The target is thioredoxin peroxidase from Acidobacteriota.

Target sequence: MGGVLSAHPVAGPQLGDLAPDFDLPALFAGVKKRFRLSEQNAKKTLVLAFYPLNWDPVSANQIVKYQVEREKVALRGAEVVGISVDSIMNTTAWEREIGPLDFPLCSDFWPHGEVSRKYGAFREQEPYAGASERGIFVVDRNGRIAFRKIYTLEQAPELDEALETLGRL

Starting binder sequence: MEKAKELAKELFETYIKFDSKMKKEIKEAFENGDDPEELIEEVESYKFQNNLHIRSIESYLKEI

Backbone model:
């Protein structure tokens, strides 16, 4: 029973599908709170950014860049939400290193990778088996997927395509 | 230069940083008398992350 059986060639929500709801612990500016997708999406369009690991330099570049660019996202009525399989204690320690963030980082550790699996963004293959993919999903005001893309592990995803989608909403 | 070798090196550096910081955090949680169920979760997460880093480093090195 292994990761070979977990492949989903068309796994996760596709364009136009309802985004799977979830309720995860999250870190908001150093404070632990719960994040429920449906509750937050009622307020704003969301840019879900799955990433594999805290402390990883590519992930740090990704998250810090999204903080730098958050105003562009906000001007389009949206908010970034980071998701990884790291625990909240891990993420708390990491935020002390990369600086304060003005968007939440959610922990998909327990049940392990459950949300990442629902989004087709869970890795079964090495390297990084058991972590999330680098995936970006835009959830529009109707709760539907307006953009989705899985990127390579080695590249911090640019927000250009997501920002373009946001501009059309 | 192999991109995989560079990635393995970077992941090892990430692992060192993660390991150092998390040992400190978990030790402090024990000293502070944190909830045992939360401590169990953090120890399991630490174990998972150690295994993930080691396996991934090995995976990159095997591609060389």
């Amino acid at each position: 029973m292994g990761g070979v059986l977990s492949a989903h060639p068309v796994a996760g929500p596709q364009l136009g599908d309802l985004a799977p709801d979830f309720d995860l612990p999250a870190l908001f500016a150093g404070v632990k709170k719960r994040f429920r997708l449906s509750e937050q999406n009622a307020k704003k369009t969301l840019v879900l950014a799955f990433y594999p690991l805290n402390w990883d330099p590519v992930s740090a570049n990704q998250i810090v860049k999204y903080q730098v660019e958050r105003e562009k996202v906000a001007l389009r009525g949206a908010e970034v939400v980071g998701i990884s399989v790291d625990s909240i204690m891990n993420t708390t320690a990491w935020e002390r290193e990369i600086g304060p963030l003005d968007f939440p980082l959610c922990s998909d550790f327990w049940p392990h990778g459950e949300v990442s699996r629902k989004y087709g963004a869970f890795r079964e293959q090495e390297p990084y088996a058991g972590a999330s993919e680098r995936g970006i999903f835009v959830v529009d005001r109707n709760g539907r997927i307006a953009f989705r893309k899985i990127y390579t592990l080695e590249q911090a995803p640019e927000l250009d395509e997501a920002l373009e989608t946001l501009g059309r909403l | 230069m192999e991109k995989a070798k560079e990635l393995a090196k970077e992941l090892f550096e990430t692992y060192i940083k993660f390991d150092s910081k998390m040992k400190k955090e978990i030790k402090e949680a024990f000293e502070n008398g944190d909830d045992p169920e939360e401590l169990i979760e953090e120890v399991e997460s630490y174990k998972f992350q150690n295994n993930l880093h080691i396996r991934s480093i090995e995976s990159y090195l095997k591609e060389i």

All structures here are predicted, and every binding outcome is computed from their interfaces rather than measured.

The first mutant swaps F to M at position 48 and S to R at position 59, both in the binder's second helix, and the predicted effect is strongly negative. In the starting design, which remains the baseline, F48 rests against target F109, H112 and G130, while S59 meets target P127. The mutant cannot be placed reliably on the target. Losing the aromatic ring or crowding the proline could be responsible.

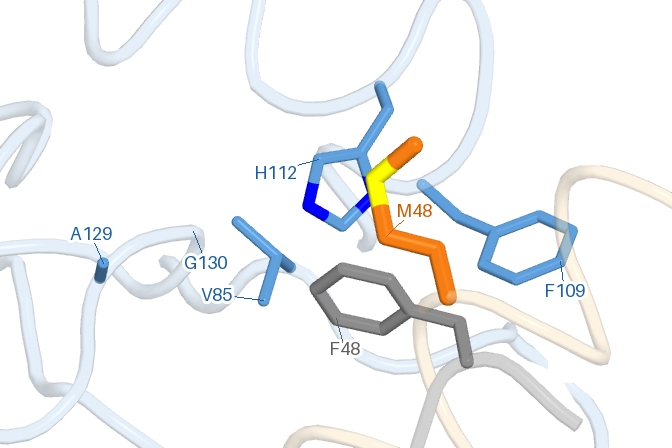
F to M at position 48 near target F109, H112 and G130, with the old side chain gray, the new one orange and target residues blue. Each close-up shows one of several predicted models, with close polar atoms joined by dashes; a bond that most other predictions lack is treated as absent in the text.

Swapping E to L at position 44, in the second helix, is predicted to be very damaging. E44 only grazes target F109, yet with leucine there the complex has no dependable arrangement. So faint a contact does not explain the result.

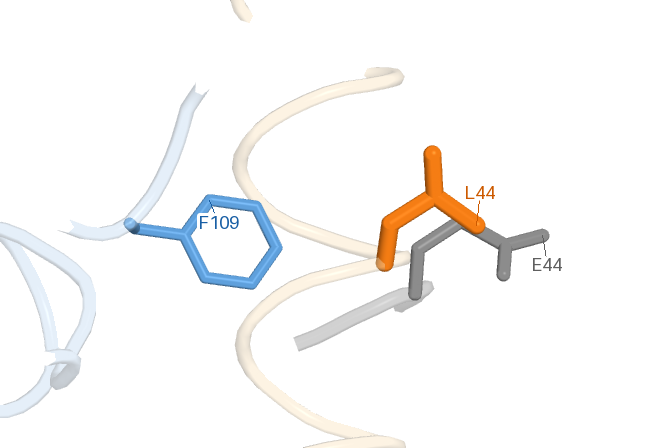
E to L at position 44 beside target F109.

With F to P at position 18 and E to L at position 25, the mutant falls far behind in the prediction. Both sit in the first helix, where F18 lies against target W55 and N90, and E25 touches target M89 and A93 and forms a salt bridge with R96. No trustworthy binding mode emerges. Proline tends to break helices and leucine cannot pair with a charge, so either swap could be at fault.

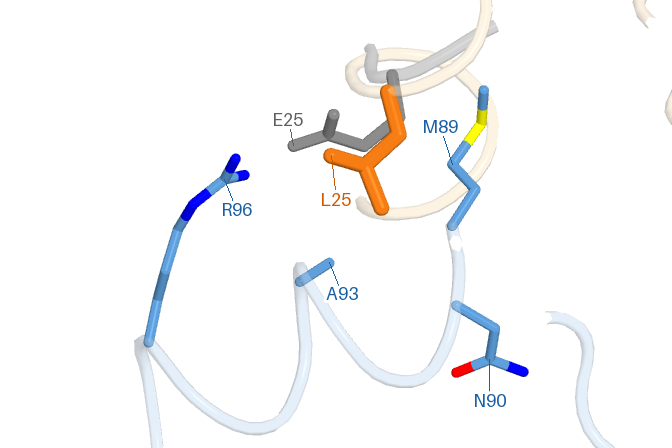
E to L at position 25, laid onto the baseline's pose, near target M89, A93 and R96.

The swap of I to L at position 16, in the first helix, outperforms in silico and becomes the baseline. Neither residue keeps a steady contact with the target, and binder S56 even stops nestling against target Y128. The contacts do not account for the gain, though leucine's greater preference for helices might help the fold.

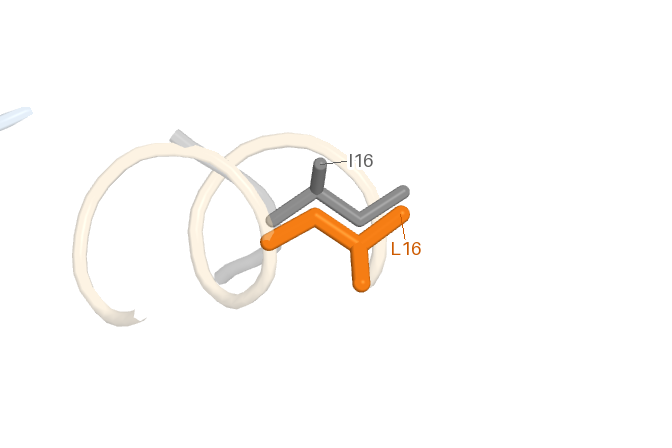
I to L at position 16, with no target residue close enough to draw.

A mutant with T to Y at position 14 and S to Y at position 45 is expected to be a much weaker binder. In the first helix, Y14 trades threonine's contacts with target W55 and D56 for one with P57. In the second, Y45 keeps serine's contact with target F109, reaches S87 and hydrogen bonds to D86 and N90. However, binder F18 loses target N90, and binder M22 and E25 lose target M89. The added bulk may push the first helix out of place despite the new bonds.

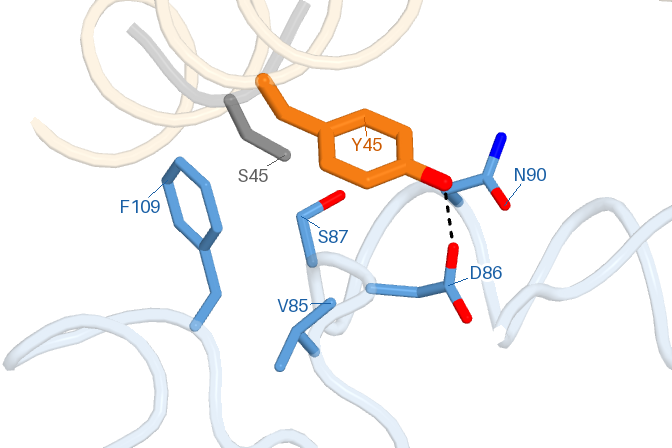
S to Y at position 45 among target D86, S87, N90 and F109.

Swapping L to R at position 7 and T to A at position 14 has a positive predicted effect, and both first-helix swaps join the baseline. L7 has no steady partner by this stage, whereas R7 forms a salt bridge with target D56, hydrogen bonds to Y128 and touches E154. A14 gives up target D56 but keeps W55, and binder Y60 gains a hydrogen bond to target E154. A positive charge suits this acidic patch, and alanine may leave it room, although neither swap is tried alone.

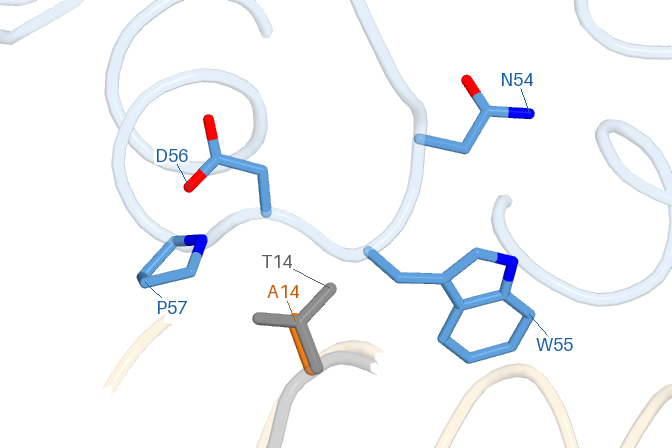
T to A at position 14 near target W55, D56 and P57.

The mutant carrying E to I at position 44, in the second helix, underperforms in silico. Glutamate brushes target F109 and W110, while isoleucine holds no lasting contact. Binder E10, E41 and F48 also lose touch with target P57, F109 and V85, respectively. Together with the leucine result, this suggests that this peripheral position prefers a polar side chain.

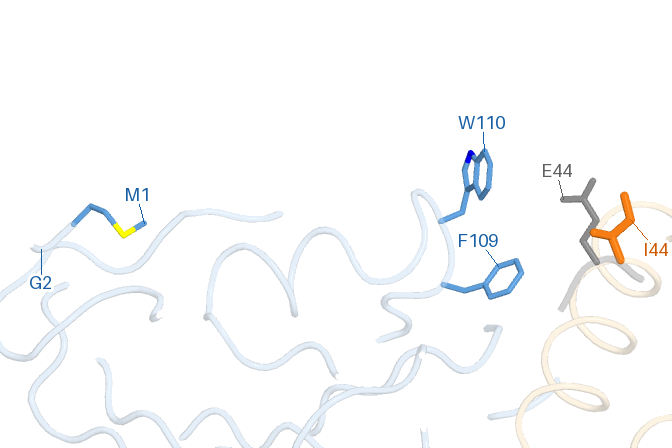
E to I at position 44 near target F109 and W110.

Combining E to K at position 10 with L to F at position 52 is predicted to be highly damaging. In the first helix, K10 only skims target P57, which glutamate rests on. In the second, F52 keeps leucine's contacts with target L53 and Y128 but loses A131. Binder R7 and L11 also disengage from target Y128. The rigid ring may fit poorly here, but the charge reversal could contribute too.

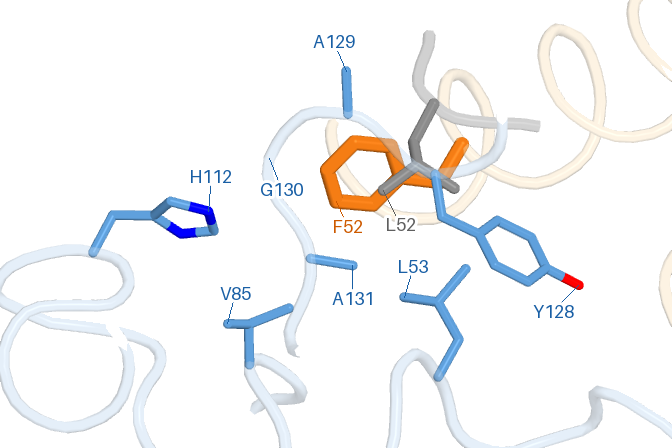
L to F at position 52 among target L53, Y128 and A131.

Swapping F to W at position 18 and M to V at position 22 is predicted to be tolerated, leaving the baseline unchanged. Both first-helix positions lose some reach: W18 keeps target W55 but not N90, and V22 keeps target N90 but not M89. Retaining an aromatic ring against the target's tryptophan may be what matters more.

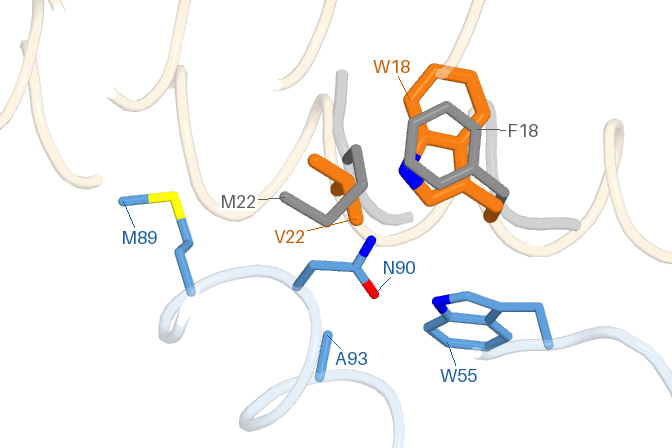
F to W at position 18 and M to V at position 22 near target W55, M89 and N90.

With H to F at position 53 and S to T at position 56, the mutant comes out ahead in the prediction, and both second-helix swaps are carried forward. F53 meets target L53 as histidine does, but offers it a more hydrophobic surface. T56 keeps serine's hydrogen bond to the backbone of target Y128 and now leans on that residue instead of P127. Elsewhere, binder Q49 gains a hydrogen bond to the backbone of target V85, although binder F48 loses touch with that residue. Extra nonpolar surface with the hydrogen bond intact plausibly explains the pair's gain.

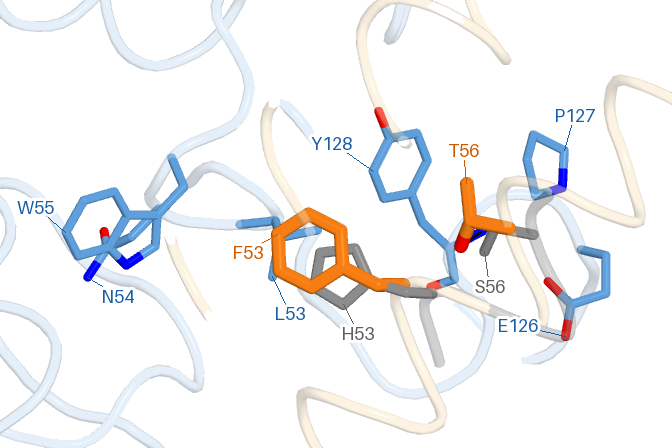
H to F at position 53 and S to T at position 56 near target L53, P127 and Y128.

The predicted effect of K to R at position 17 with S to K at position 20 is neutral, so the baseline stands. In the first helix, R17 lies along target W55 as lysine does, and either long, positive side chain suits an aromatic face. Position 20 has no regular partner before or after.

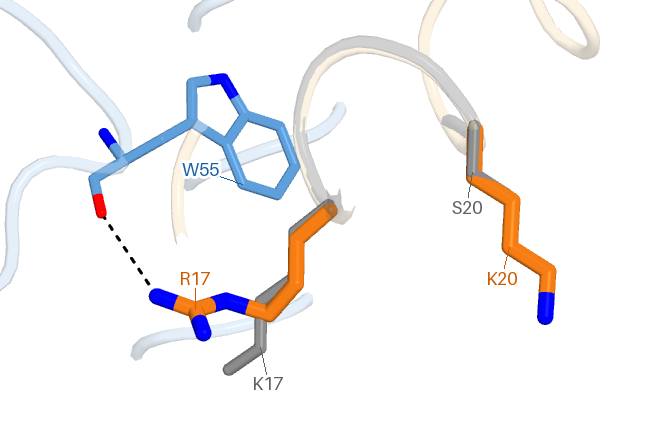
K to R at position 17 and S to K at position 20 near target W55.

A mutant with S to A at position 45 and L to I at position 52 comes out level in the prediction and is not adopted. Both sit in the second helix. Alanine preserves the contact with target F109, suggesting that serine's hydroxyl is dispensable. Isoleucine keeps target L53 and A131 while exchanging Y128 for G130, so a similarly sized aliphatic side chain seems to fit.

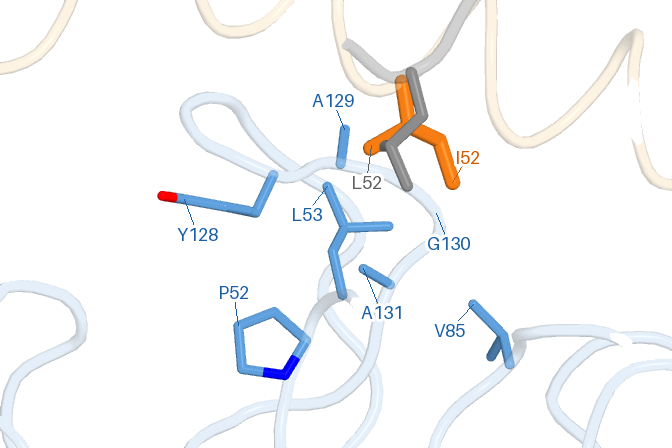
L to I at position 52 among target L53, Y128, G130 and A131.

Swapping R to M at position 7 and F to H at position 18, both in the first helix, gives what is expected to be a weaker binder. M7 still touches target E154 but cannot make arginine's salt bridge to D56 or hydrogen bond to Y128. H18 stays on target W55 and adds a hydrogen bond to N90, while binder E10 and A14 lose their contacts. The missing arginine is a likely cause, though the more polar ring may share the blame.

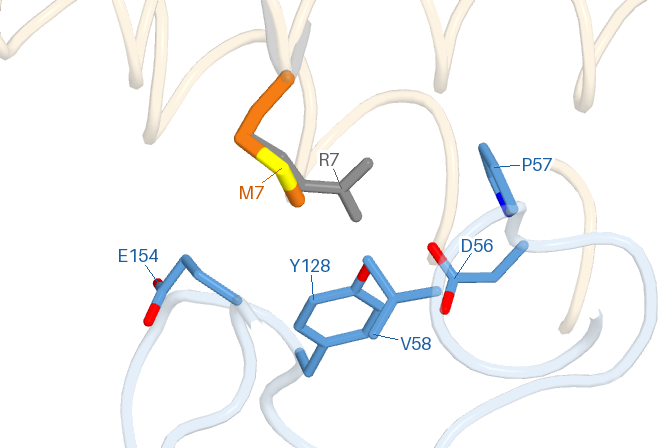
R to M at position 7 near target D56, Y128 and E154.

The second-helix pair of E to L at position 42 and Y to W at position 60 underperforms badly in silico. L42 keeps target M89 but loses glutamate's hydrogen bond to S87. W60 retains only target Y128, giving up P127 and the hydrogen bond to E154. Binder R7 also loses its bonds to target D56 and Y128. New hydrogen bonds from binder S45 and Q49 apparently cannot make up for this.

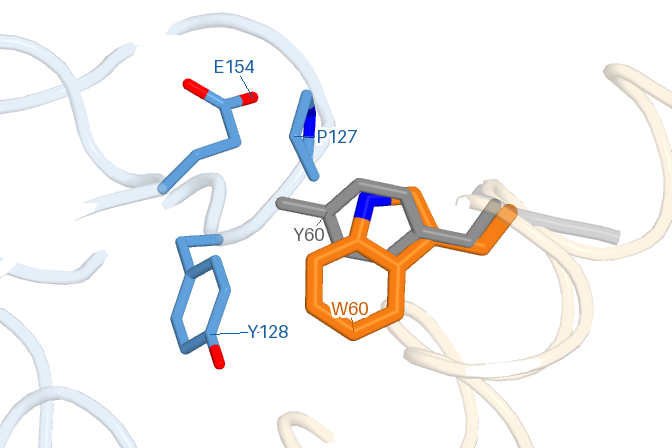
Y to W at position 60 near target P127, Y128 and E154.

For E to K at position 10 with E to F at position 42, the predicted effect is negative. K10, in the first helix, again hardly reaches target P57. F42, in the second, touches target M89 but cannot hydrogen bond to S87. Binder K17 gains a salt bridge with target E97, yet binder R7 loses its bonds to target D56 and Y128. Both K10 mutants disturb R7, perhaps through repulsion between neighboring positive charges, though R7 also lets go in the previous mutant, which keeps E10.

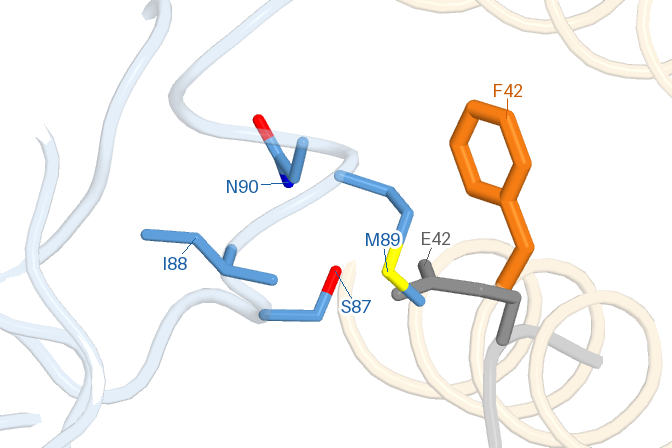
E to F at position 42 near target S87 and M89.

Swapping E to P at position 44 and R to Y at position 55 leaves the mutant far behind in the prediction. In the baseline's second helix, E44 just reaches target F109, while R55 forms a salt bridge with target E126 and hydrogen bonds to the backbone of A129. The mutant's position on the target is too uncertain to interpret. Proline may distort the helix, and tyrosine cannot replace the charge pair.

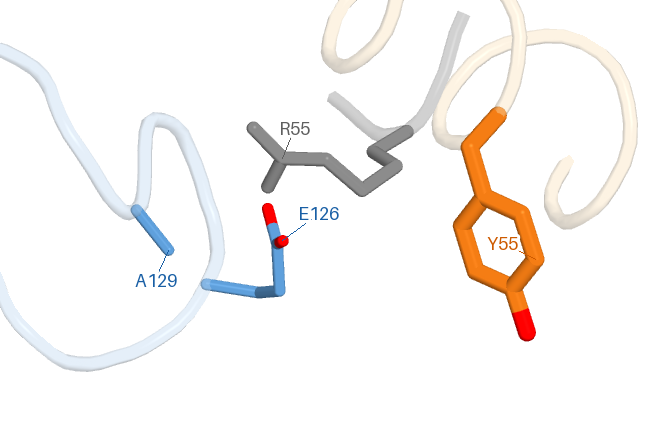
R to Y at position 55, laid onto the baseline's pose, near target E126 and A129.

The best design carries R7, A14, L16, F53 and T56, comes out far ahead of the start in the prediction, and has a confidently modelled interface.

Final binder sequence: MEKAKERAKELFEAYLKFDSKMKKEIKEAFENGDDPEELIEEVESYKFQNNLFIRTIESYLKEI

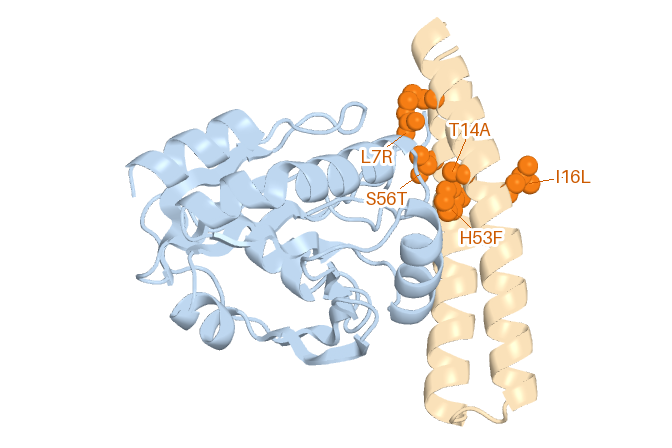
The final complex, with the target pale blue, the binder pale orange and side chains that differ from the start shown as orange spheres.

Although many swaps are seen only in pairs, the predictions favor a consistent pattern. On the binder's first helix, they favor arginine at position 7 for target D56 and Y128, with glutamate nearby at 10. Target W55 is best served by a small residue at 14, a long positive one at 17 and a hydrophobic aromatic at 18. Binder K21 and E25 supply charge partners for target E97 and R96, and leucine at 16 helps without a steady contact.

On the second helix, the predictions favor a small residue at 45 and phenylalanine at 48 against target F109, and an aliphatic residue at 52 and phenylalanine at 53 against target L53. Polar anchors complete the interface: binder E42 to target S87, binder R55 to target E126, binder T56 to the backbone of target Y128, and binder Y60 to target E154. They disfavor mutants that put proline inside a helix, bulky rings at 14, 45 or 52, lysine at 10, or hydrophobic residues in place of the glutamates at 42 and 44.